Target, a bacterial DM2 domain-containing protein: MTTTPKKKNSAFMRPVQVSETLAEIVGAGPMPRTEVTKKLWDYIKKHKLQDPKNKRNINPDAKLAKALGSPQPIDMFKMTSKISQHLKEPTAAPAR

Starting design, a 75-residue minibinder: QYFYSIEEAAEYIAERMKRIAGSDDVEFVYDKDTGTVTFFYEDGNEVEIFGFDAELVDDKLIKSFLEFFRREVNQ

Predicted starting complex, target first:
Amino acid sequence: MTTTPKKKNSAFMRPVQVSETLAEIVGAGPMPRTEVTKKLWDYIKKHKLQDPKNKRNINPDAKLAKALGSPQPIDMFKMTSKISQHLKEPTAAPAR
Amino acid sequence: QYFYSIEEAAEYIAERMKRIAGSDDVEFVYDKDTGTVTFFYEDGNEVEIFGFDAELVDDKLIKSFLEFFRREVNQ
């Protein structure tokens, strides 16, 4: 059952829900955030979405553009920051 | 400044992120099998990730990312 020893905060390793749009790229959740990273970069490399002159810049395809909210080229720091917005803790339902 | 491994570079990045954020709620995971590194940052009750292809980690990336992170934290 135990996957990898955690360093500090077990919340970082807990599986998260993945939005429908992001799931078309990384697959349906729940999954740990590290798995999201792995699947995202696997997708980017498979579909050759990196700018060959600057591998830090990403040229989204239609599916990734939908998840990012824009078809415009984006640097990878901003890309991964936006991807975080598609990850939600499994519902610890508010009392309503 | 010079790193012998991705893990050592990631440790440096995470330590600098902690200084920038004023918080110990920063962690990283380097997955050698897939060649990816994920940085975690908790801001209040939200966890943000910054995930990179490990092949892209060099001195230029480190500097650029830390400048980006500083701007994000100061917003």

The site is a mostly helical face of the target. The binder's three strands lie against target F12, R33, T34, T37, K38 and W41, while its third strand and second helix meet a hydrophobic patch at target M76 and F77. Target K45, K55 and R56 add positive charge nearby. Every structure and every verdict on binding here comes from computation, not experiment.

Each trial is compared with the baseline, the best design up to that point.

## Trial 1: Position 31

Problem: What does D31→E do in the binder's first strand?

Solution: Computed binding goes up, and E31 joins the baseline. D31 forms a salt bridge with target K38, whereas the longer glutamate only grazes target T34 and K38. The contacts do not explain the gain.

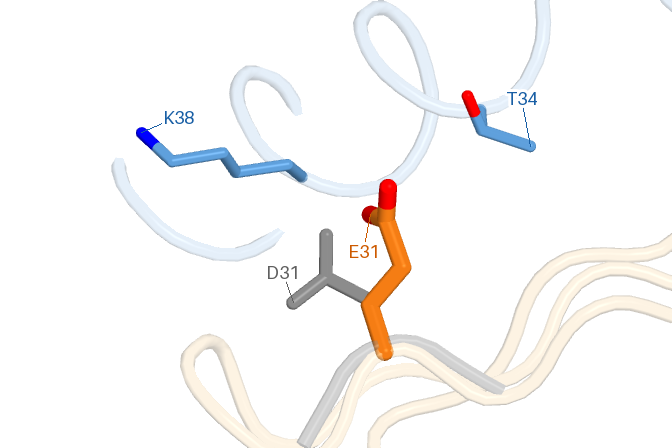
D31→E near target T34 and K38, with the old side chain in gray, the new in orange and target residues in blue. Each close-up shows one of several predicted models, with close polar atoms joined by dashes; the text goes by what most predictions agree on, which may be fewer bonds.

## Trial 2: Position 34

Problem: Does T34→V, trading a hydroxyl for a methyl in a binder loop, help?

Solution: The modelled interaction gets weaker. Valine keeps threonine's packing on target K38 and also reaches target W41, D42 and, by a backbone hydrogen bond, K45. However, binder I49 leaves target L87, and binder G51 loses its backbone hydrogen bond to target W41. Those losses may outweigh the local additions.

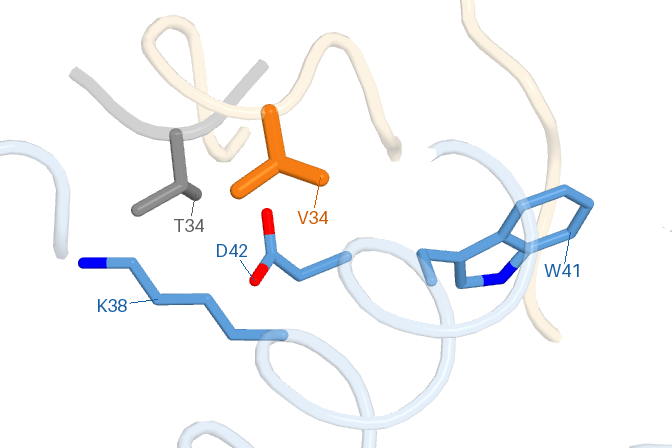
T34→V beside target K38, W41 and D42.

## Trial 3: Position 28

Problem: How does F28→L fare in the binder's first strand?

Solution: It brings a large predicted loss. Neither side chain touches the target consistently, so the interface offers no explanation. The ring may support the binder's own fold.

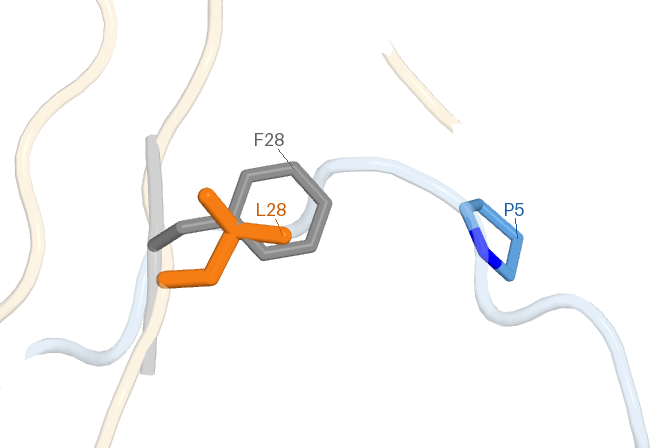
F28→L, shown with target P5.

## Trial 4: Position 38

Problem: What follows from T38→N in the binder's second strand?

Solution: The design comes out ahead in the prediction, and N38 is kept. Threonine hydrogen-bonds to target T37; asparagine packs there and hydrogen-bonds to target W41 instead. Its longer reach plausibly suits the indole NH. Binder D33 also gains a salt bridge with target K38, though binder E42 leaves target F12.

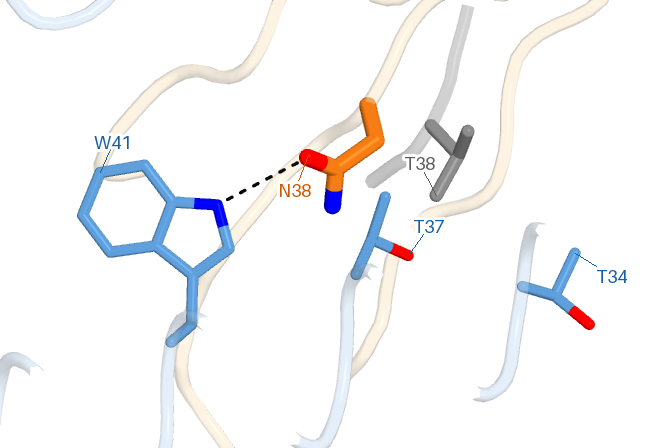
T38→N among target T34, T37 and W41.

## Trial 5: Position 31

Problem: What happens when E31→G removes this binder side chain?

Solution: Computed binding goes down. In the baseline E31 now rests against target K38, which glycine does not reach, and binder T34 also loses target D42. The lost packing probably matters, as may glycine's flexibility within a strand.

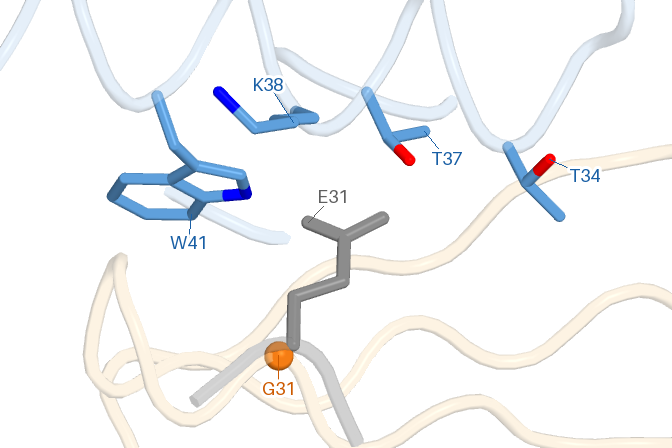
E31→G with target T34, T37, K38 and W41.

## Trial 6: Positions 26 and 48

Problem: How does V26→Q/E48→Q, in the binder's first and third strands, compare?

Solution: The modelled interaction gets much weaker. Position 26 has no lasting target contact either way, while Q48 gives up the glutamate's hydrogen bond to target S81. The binder shifts, and its E31 and D33 part from target K38. Either change could be responsible.

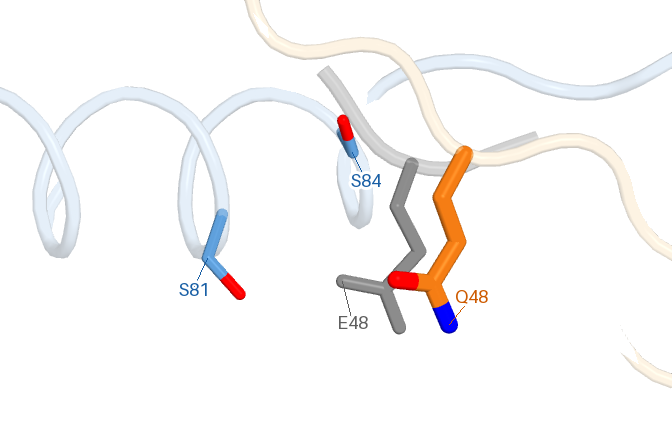
E48→Q near target S81 and S84.

## Trial 7: Positions 34 and 49

Problem: What comes of T34→R/I49→Q, in the binder's loop and third strand?

Solution: The pair is a predicted loss. R34 leaves target W41, D42 and K45 to pack on target K38 and form a salt bridge with target E35. I49 packs against target R33, T37 and S84, with backbone hydrogen bonds to target T80 and S81. Glutamine instead hydrogen-bonds to target T37 and the R33 backbone, and the binder moves. The new polar links apparently fail to replace the old fit.

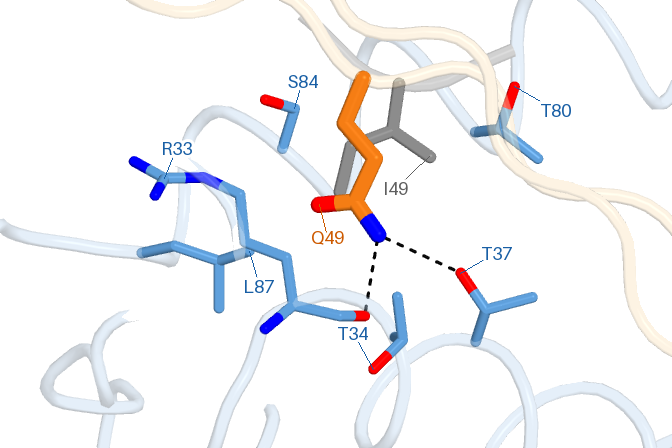
I49→Q amid target R33, T34, T37, T80, S84 and L87.

## Trial 8: Position 34

Problem: With N38 now in the binder, what does T34→V do?

Solution: Computed binding is essentially unchanged, so the baseline stays. Both residues pack on target W41 and make a backbone hydrogen bond to target K45. Valine trades target D42 for K38, and binder E31 gains a salt bridge with that lysine. Set beside trial 2, this suggests that a change's cost depends on its neighbours.

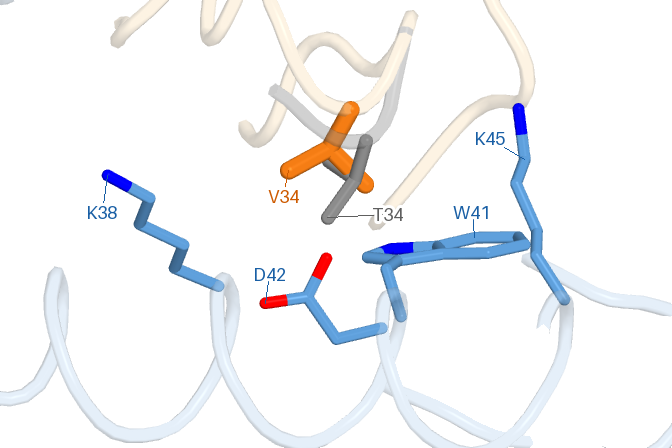
T34→V next to target K38, W41, D42 and K45.

## Trial 9: Positions 51 and 68

Problem: Where does G51→I/F68→E, in the binder's third strand and second helix, lead?

Solution: Computed binding goes down sharply. I51 wedges against target T37, W41 and T80, replacing glycine's backbone hydrogen bond to T80, and binder N38 loses its bond to target W41. E68 swaps aromatic packing on target F77 and K78 for a salt bridge with K78. Crowding and lost hydrophobic cover are both plausible causes.

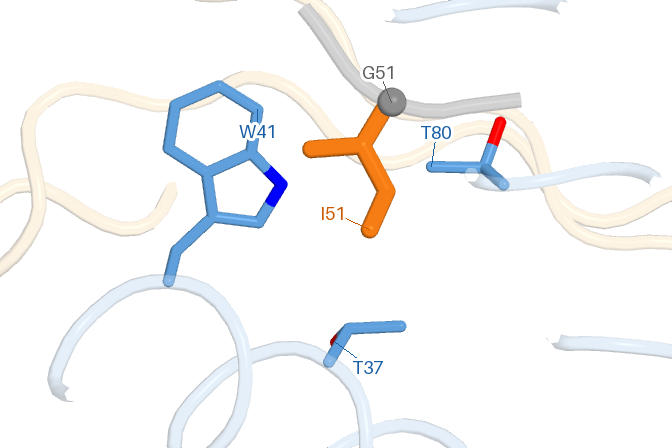
G51→I against target T37, W41 and T80.

## Trial 10: Positions 48 and 61

Problem: What is the effect of E48→T/L61→V, in the binder's third strand and second helix?

Solution: The modelled interaction gets stronger, and both changes enter the baseline. T48 packs on target S81 in place of a hydrogen bond, and binder I49 trades packing on target S84 for a backbone hydrogen bond. V61 only brushes target R56, M76 and F77, where leucine packs. Threonine's preference for strands may help, but neither change is tested alone.

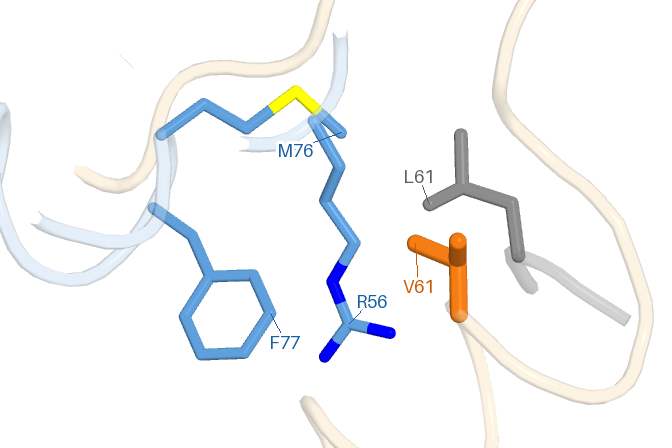
L61→V facing target R56, M76 and F77.

## Trial 11: Position 64

Problem: Does S64→D, placing an acid on the binder's second helix, pay?

Solution: It comes out behind in the prediction. Serine's hydrogen bond to target R56 becomes a salt bridge, with packing on target R56 and F77. Yet the binder shifts, pulling its E31 off target K38 and its T34 off target W41 and D42. The charge pair seems to come at the expense of the wider fit.

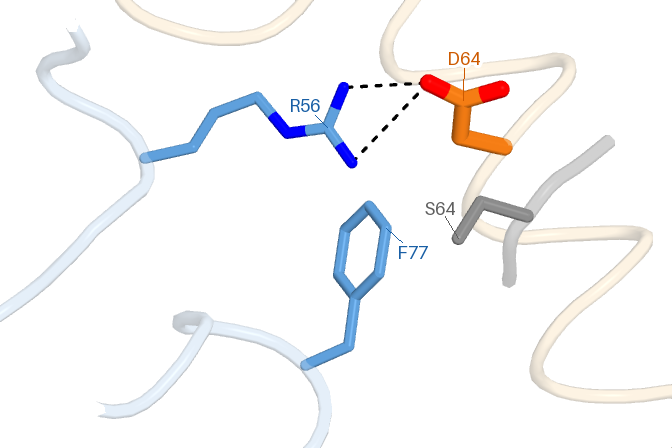
S64→D beside target R56 and F77.

## Trial 12: Positions 31 and 50

Problem: How does E31→D/F50→L fare in the binder's first and third strands?

Solution: The result is a predicted loss. D31 regains its salt bridge with target K38, and L50 still packs on target S81. Binder T48, however, leaves that serine, and binder I49 loses its backbone bond to target S84. Trial 1 hints that aspartate contributes, but leucine's share is unknown.

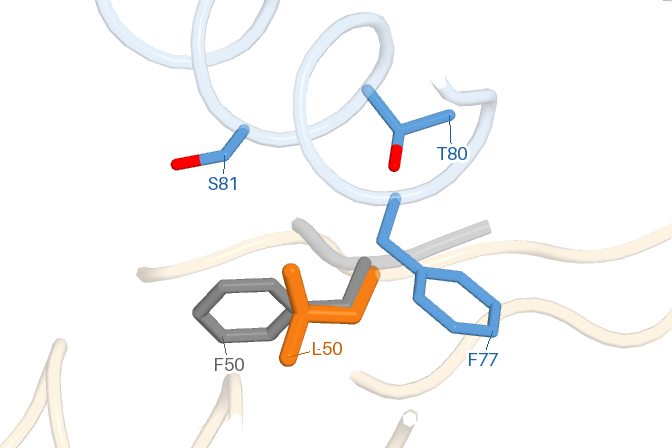
F50→L near target F77, T80 and S81.

## Trial 13: Positions 31 and 40

Problem: What about E31→D/F40→L, in the binder's first and second strands?

Solution: This design comes out far behind in the prediction. F40 spans target F12, R33, T34 and T37, whereas leucine reaches only target A11 and F12. The binder slides, D31 misses target K38, and binder T34 and T36 leave target W41. Losing the broad ring is a likely factor, though that change is not isolated.

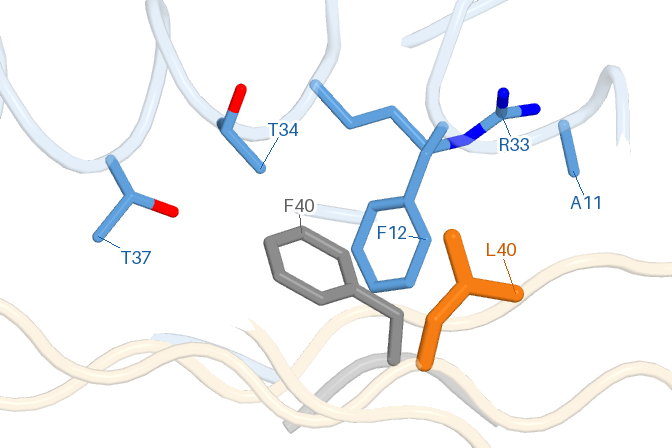
F40→L with target A11, F12, R33, T34 and T37.

## Trial 14: Position 52

Problem: What does F52→V do in the binder's third strand?

Solution: Computed binding goes down steeply. Valine still touches target M76 and F77, but presumably fills the patch less well than a ring. Farther off, binder E31 loses target K38, and binder T34 loses target W41 and D42.

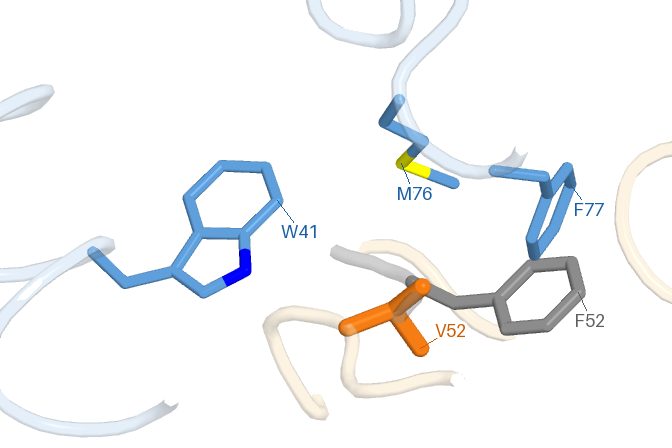
F52→V by target W41, M76 and F77.

## Trial 15: Position 52

Problem: And if F52→Y adds a hydroxyl to this binder ring?

Solution: The modelled interaction gets weaker, though less so than with valine. Tyrosine keeps target M76 and F77 and adds packing and a hydrogen bond to target T80. That bond may not repay the cost of taking a hydroxyl out of water. Both variants suggest a preference for a large, nonpolar side chain.

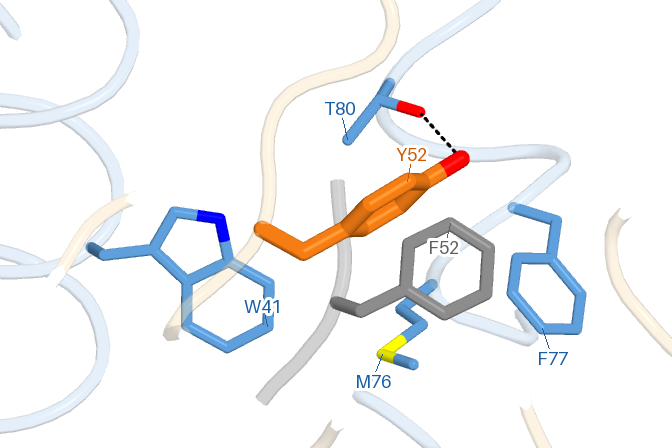
F52→Y among target W41, M76, F77 and T80.

## Trial 16: Positions 64 and 65

Problem: How does S64→Y/F65→I compare on the binder's second helix?

Solution: Computed binding goes down. Y64 abandons target R56, hydrogen-bonding to target D75 and packing on it and F77. I65 still meets target F77, but without a ring. The contacts do not tell which change is costly.

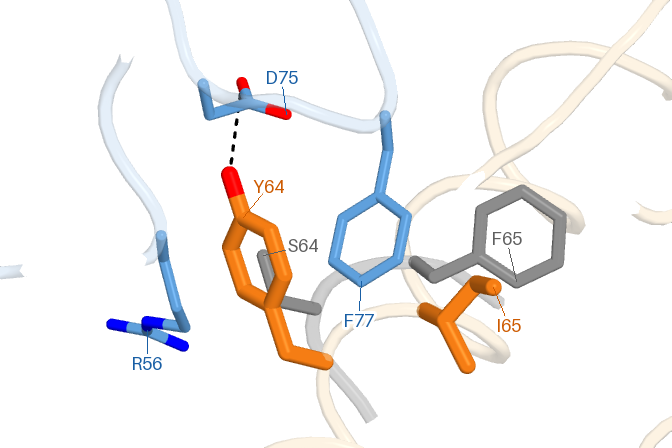
S64→Y/F65→I with target R56, D75 and F77.

## What the target wants

The best design is that of trial 10, carrying D31→E/T38→N/E48→T/L61→V. It comes out far ahead of the start in the prediction, with a confidently modelled interface.

Final design: QYFYSIEEAAEYIAERMKRIAGSDDVEFVYEKDTGTVNFFYEDGNEVTIFGFDAELVDDKVIKSFLEFFRREVNQ

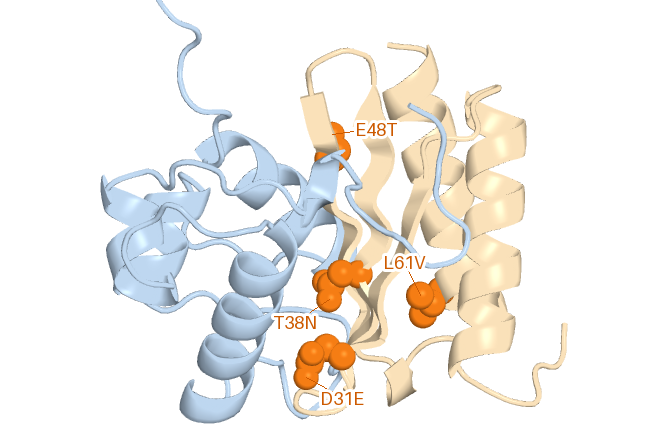
The final complex, with the target pale blue, the binder pale orange and side chains that differ from the start as orange spheres.

The predictions favor nonpolar rings on the target's hydrophobic patches: binder F52, F65 and F68 around target M76 and F77, and binder F40 across target F12, R33, T34 and T37. The evidence is clearest for F52, which is varied alone. Between the patches, they favor binder T48, I49, F50 and a small G51 lying close along target T80, S81 and S84.

Among polar binder residues, they favor E31 against target K38, N38 bonding to target W41, and a small S64 at target R56. Binder D53 pairs with target K45 but is never varied.

The predictions argue against shrinking the rings, including F28 outside the interface, removing the side chain at binder position 31, or accepting a new salt bridge or hydrogen bond that disturbs the surrounding fit.